Minibinder changes against an Actinomycetes carboxyltransferase domain-containing protein

Target sequence, possibly a single domain of the protein: MVPPRPLTALRVAPGPRADWFSPAAAHALTSTSWTVQPASDRTGVRLGGNALGRRIGDLPSEPTVIGAIQVPPDGQPIVLGPDAGVSGGYPVLAVVLDADVDALAQVRPGEQVRFRWA

Starting minibinder, 78 residues: RYRFKTFEERYEFMKKAISELSRRDGDGQLSEEEKQHYPSMERFFARILEAMRNDDDENEQIAKTVFRILIAKYRAIR

Predicted starting complex, target first:
Amino acid sequence: MVPPRPLTALRVAPGPRADWFSPAAAHALTSTSWTVQPASDRTGVRLGGNALGRRIGDLPSEPTVIGAIQVPPDGQPIVLGPDAGVSGGYPVLAVVLDADVDALAQVRPGEQVRFRWA
Amino acid sequence: RYRFKTFEERYEFMKKAISELSRRDGDGQLSEEEKQHYPSMERFFARILEAMRNDDDENEQIAKTVFRILIAKYRAIR
């Protein structure tokens, strides 16, 4: 049981660039309690926690999907929101399931979220 | 509910689209962009099939989410 203002683990499916990540990074995604950052907005929910490792290199542009978990070079994930533009530069490890996207949108800065592989 | 009937129609559309991409791949007719996206589209389609083996709310949500990704990739290469 989590304390007041709990979030159940948000379910994720493998993203289009999951191959850019090691099994350790995929494990870290679901084993970290992520803190929602103050810089979050309608383009994305920014998360702070254990940095996720990713492959370095040029990534071809891919279409945006609401709920996509992008991993920038600093390893701190961004979950794409409804105003996200075309995603160009960051690989997507996972995508939050449609039913769970609304729950993430209600989390306030400073609150924590967890993920689980569906 | 209507979810499997509607999903079945969308599923058949994408099955045909992936079959056409497979045929064009065999004929050497895919663009470079299509080649970049086609293998992952097949993997996502397979994941939808796996989710459909179980008729529960979680697997329905998995299938819906993965189908959205698949459609987005398909529209990007049309």

The site on the target is largely nonpolar. It takes in the proline-rich stretch A13 to P16, the loop from P60 to I66, the patch around A68, V95 and L97, and A118 at the end of the chain. The target's R11, R17, E62, D98 and R116 add charge. All structures and outcomes here are computed predictions, and none comes from an experiment. Each mutant is compared with the template, the best design so far. The first template is the starting binder, which cannot be placed reliably on the target.

1. I62->V, in binder helix 3, improves predicted binding. The binder now takes a defined position, with V62 against target L97. Valine is one methylene shorter than isoleucine and may fit more easily, though there are no earlier contacts to compare. This mutant becomes the template.

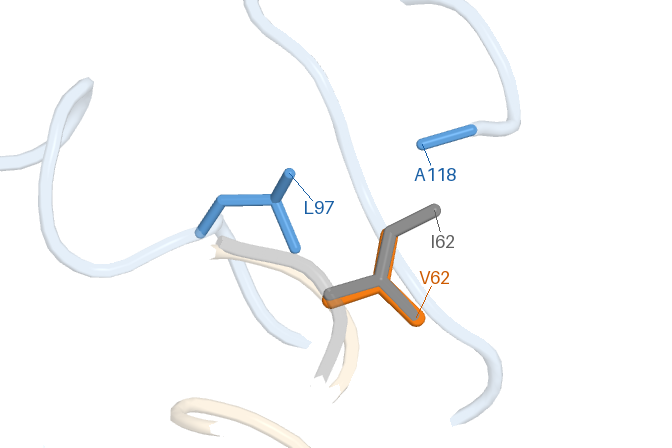
I62->V beside target L97 and A118, with the old side chain gray, the new one orange and target residues blue. Only one of the repeated predictions is pictured each time, with dashes for its possible hydrogen bonds; the text follows the consensus of the predictions, so the two can differ.

2. R47->E in helix 2, with T65->N and V66->M in helix 3, greatly reduces predicted binding. In the template, R47 hydrogen-bonds to the backbone of target A118, T65 touches target V95 and L97 and bonds to the D98 backbone, and V66 grazes target A13. The mutant has no dependable placement, and the loss cannot be assigned to any one change.

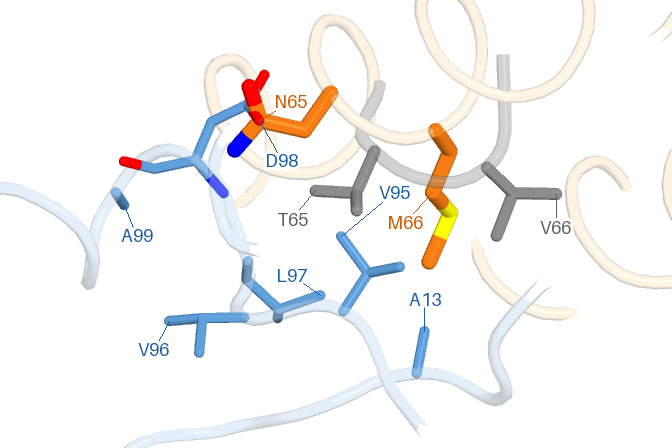
T65->N and V66->M, overlaid on the template's pose, near target A13 and V95 to A99.

3. With A76->L in helix 3, the binder is predicted to bind far more weakly. A76 rests against target P63, whereas the leucine mutant finds no settled position. Its branched side chain may fit poorly beside the proline ring.

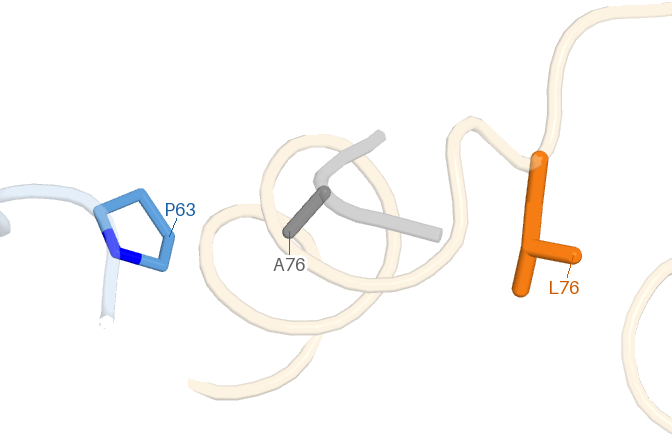
A76->L, overlaid on the template's pose, beside target P63.

4. F44->I in helix 2 leaves predicted binding about unchanged. The phenylalanine lies against target P16, while isoleucine makes no lasting contact. Binder E58 gains a contact with target A118, which may compensate. The template keeps F44.

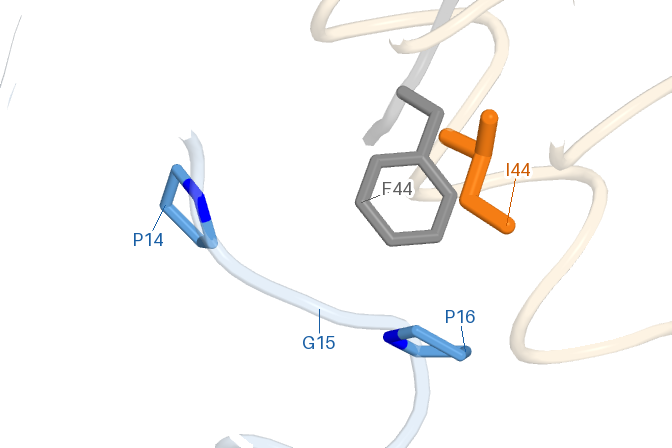
F44->I near target P14, G15 and P16.

5. A76->G is predicted to destabilize the complex severely. The methyl group that meets target P63 is gone, and the binder no longer docks convincingly. Glycine may also loosen the end of helix 3.

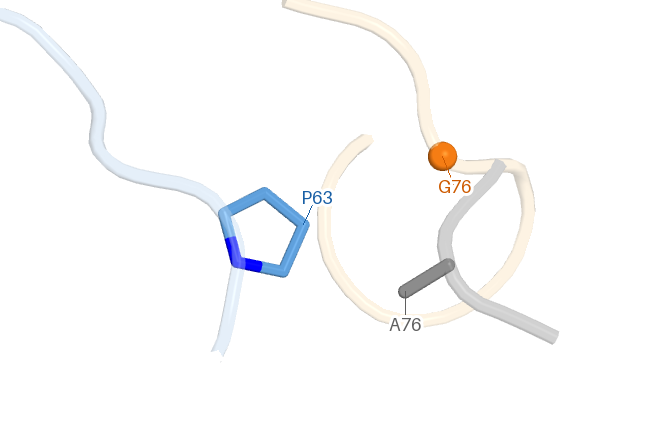
A76->G beside target P63.

6. R47->V, V62->I and K73->Q together come out about level with the template, which is retained. V47 loses the hydrogen bond to target A118, while I62 touches both target L97 and A118. Binder K73, in helix 3, contacts target P16 and pairs with E62, but sits near the like-charged R17. Glutamine removes both charge interactions and only brushes target P16 and P63. Isoleucine at 62 is thus tolerated in this combination.

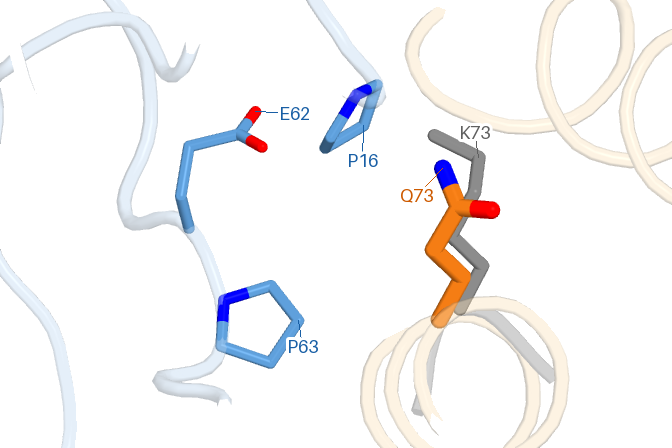
K73->Q with target P16, E62 and P63.

7. Predicted binding is weaker with A72->F in helix 3. The alanine sits against target P63, and the mutant lacks a reliable binding position. There is probably too little room here for an aromatic ring.

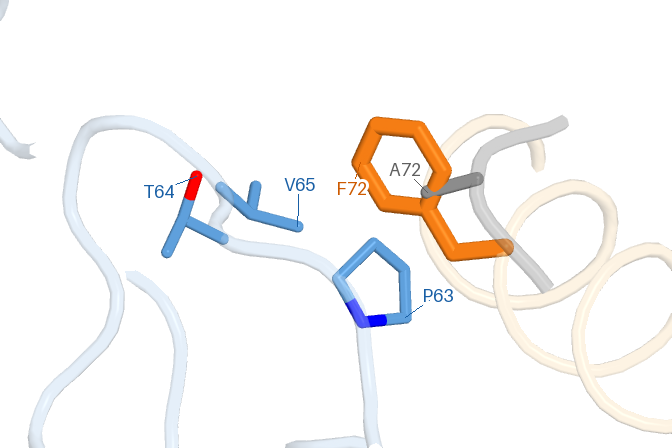
A72->F near target P63, T64 and V65.

8. R47->W comes out behind in the prediction. The arginine's hydrogen bond to the target A118 backbone gives way to an uncertain placement of the whole binder. The large, rigid indole may be hard to accommodate.

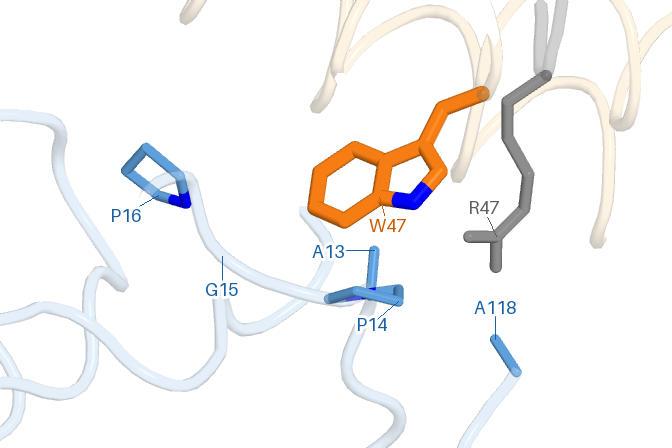
R47->W with target A13 to P16 and A118.

9. The K73->H mutant is predicted to bind much more tightly. Histidine gives up the salt bridge to target E62 and lies against both P16 and P63. A mostly neutral ring plausibly suits these prolines and avoids repulsion from target R17. Glutamine only brushes them, so shape probably matters as well as charge. Elsewhere, binder E58 gains target A118, while binder T65 and I69 lose target V95 and P16, respectively. H73 is carried forward.

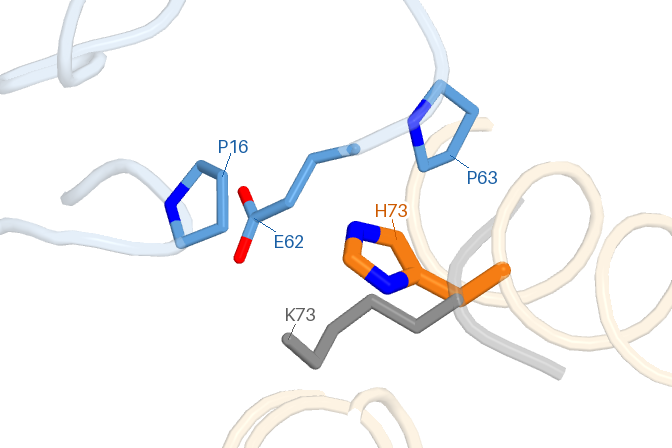
K73->H with target P16, E62 and P63.

10. V62->Y with H73->M makes predicted binding much weaker. V62 now touches target L97 and A118, and tyrosine trades L97 for A13. M73 keeps target P16 but loses P63. Binder R47 and E58 both let go of target A118, and new contacts from binder R47, T65 and I69 to target P14, V95 and P16 do not make up the difference. Either change, or both, could be responsible.

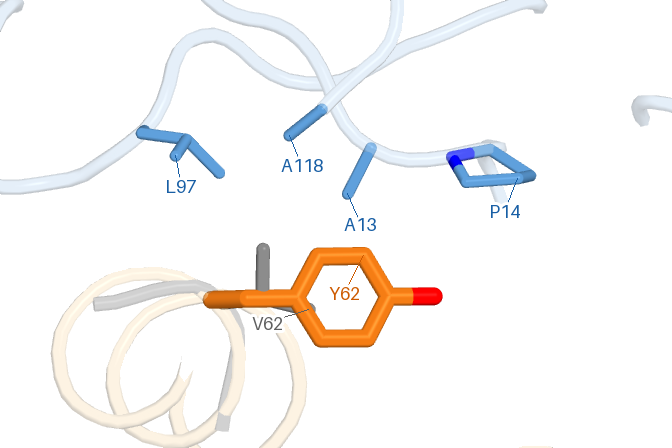
V62->Y among target A13, P14, L97 and A118.

11. T65->V reduces predicted binding. Valine keeps the contact with target L97 and adds V95, but has no hydroxyl to bond to the D98 backbone. The two side chains are close in size, so this bond is the likely difference. Binder H37 gains target P63, while binder F44, R47 and Q61 lose their links to target G15, A118 and A99.

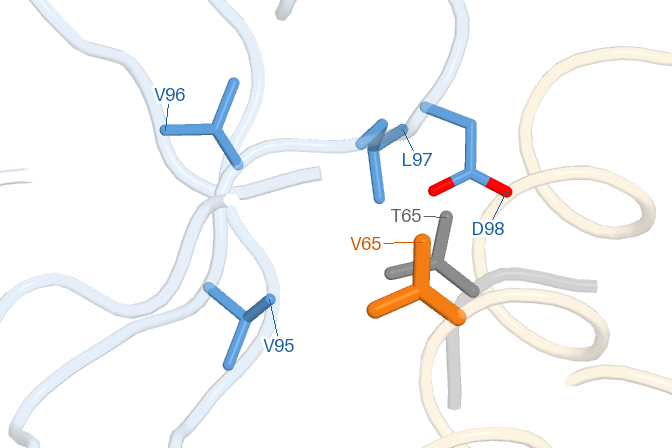
T65->V alongside target V95 to D98.

12. S40->G in helix 2, combined with R47->K and V62->A, falls far behind in the prediction. In the template, S40 lightly touches target P16 and R17, R47 bonds to target A118, and V62 covers target L97 and A118. The mutant cannot be positioned with confidence. A more flexible helix, a shorter basic side chain and less nonpolar surface could each contribute.

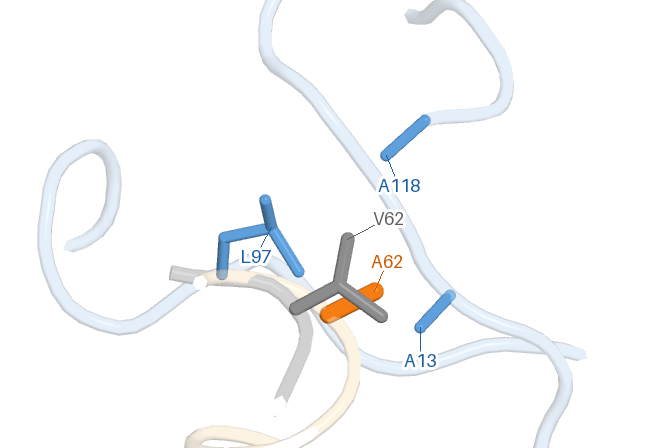
V62->A near target A13, L97 and A118.

13. S40->A and A76->M together are predicted to stabilize the complex. A40 sits against target P16, which serine only grazes. A76 has no persistent contact in this template, whereas methionine reaches target S61 and P63. Its flexible, unbranched chain may fit where leucine does not, although the template differs and neither change is tested alone. Both are kept.

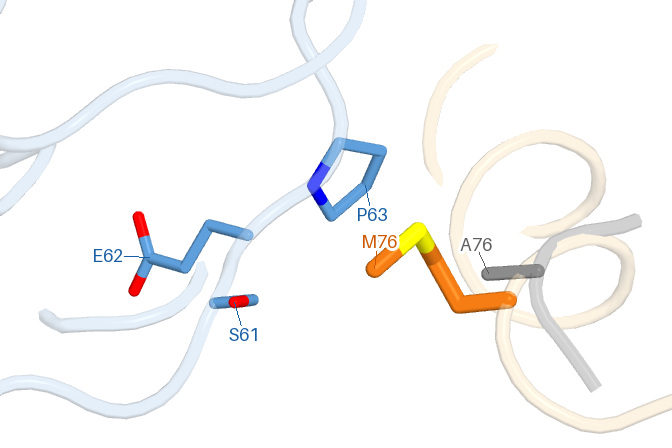
A76->M beside target S61, E62 and P63.

14. Predicted binding is stronger with K5->R in helix 1, E42->K in helix 2 and I69->H in helix 3. Positions 5 and 42 make no sustained contact before or after. I69 touches only target V95, while histidine spans target V65, A68 and V95, and binder T65 gains packing against target D98. The contacts point to H69, but its effect is not isolated. All three changes enter the template.

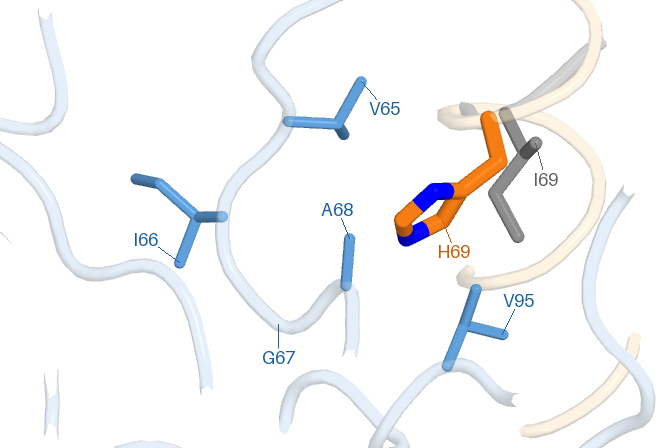
I69->H with target V65 to A68 and V95.

15. R47->Y makes little difference to predicted binding. Tyrosine replaces the bond to target A118 with one to the G15 backbone and leans on P14, while binder V62 loses target A118. The exchange appears roughly even, and R47 stays.

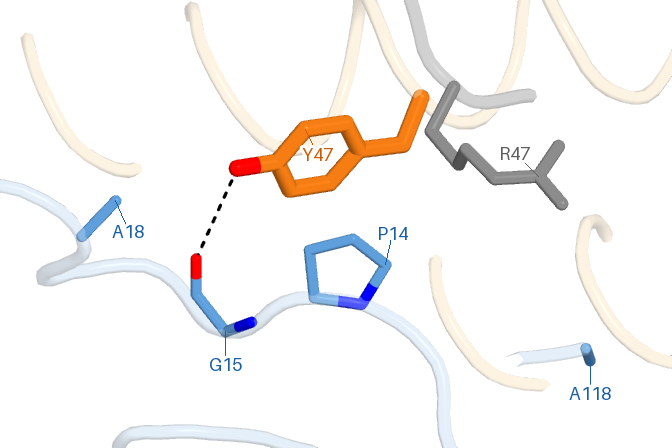
R47->Y near target P14, G15, A18 and A118.

16. Predicted binding is essentially unchanged by A72->S. Serine contacts target P63 as alanine does, which fits a position that needs a small residue. The template keeps A72.

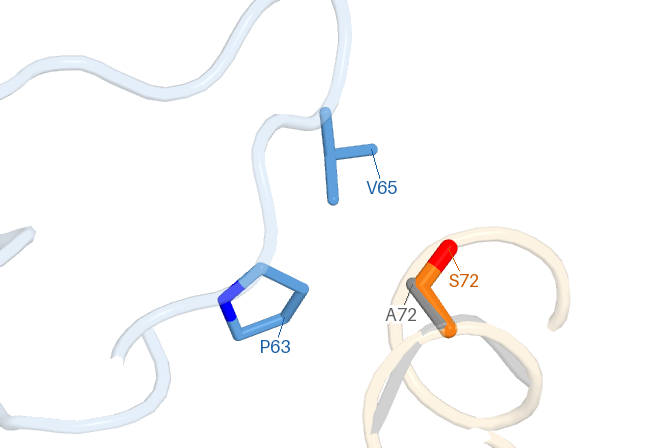
A72->S beside target P63 and V65.

17. R47->S comes out about even with the template in the prediction. Serine loses the bond to target A118 and only skims P14. Binder F44 gains target V95, and binder V62 loses target A118. The arginine's hydrogen bond therefore seems dispensable here. The change is not kept.

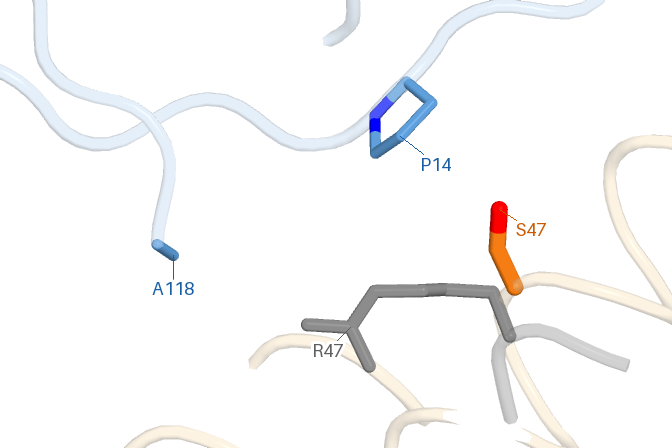
R47->S near target P14 and A118.

The best design is mutant 14, which carries K5->R, S40->A, E42->K, I62->V, I69->H, K73->H and A76->M. It is predicted to bind far more tightly than the starting binder, and its interface is modelled with confidence.

Final sequence: RYRFRTFEERYEFMKKAISELSRRDGDGQLSEEEKQHYPAMKRFFARILEAMRNDDDENEQVAKTVFRHLIAHYRMIR

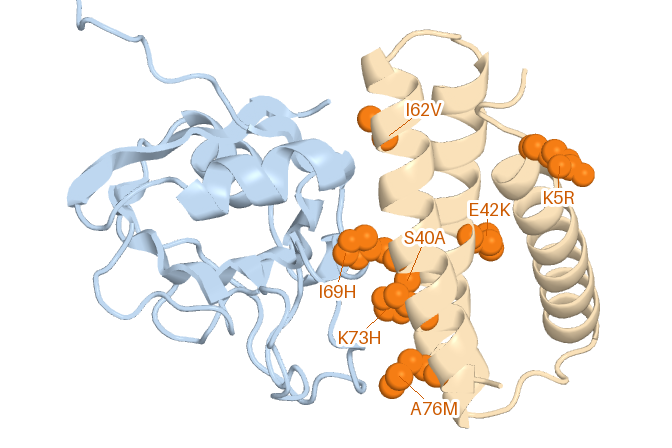
The final complex, with the target pale blue, the binder pale orange and side chains that differ from the start as orange spheres.

The predictions favor a binder whose helix 3 lays compact side chains along the target's nonpolar surface. Binder V62 covers target L97 and A118, and T65 combines packing with hydrogen bonds to target D98. Position 72 suits alanine or serine against target P63. H73, touching target P16 and P63, gives the largest predicted gain from a single change. H69, M76 and, in helix 2, A40 add packing, though each is supported only in combination with other changes.

Around this core, binder E58 forms salt bridges with target R11 and R116, and binder R68 with target D98. Binder Q36 and R43 hydrogen-bond to target R17 and P16, respectively. None of these four binder residues is varied, so their importance is untested. Binder position 44 tolerates isoleucine, and 47 tolerates tyrosine or serine.

The predictions disfavor phenylalanine at binder position 72, tryptophan at 47, loss of the hydroxyl at 65, and glycine or leucine at 76. Tyrosine and alanine at 62 are also suspect, although both appear only alongside other changes.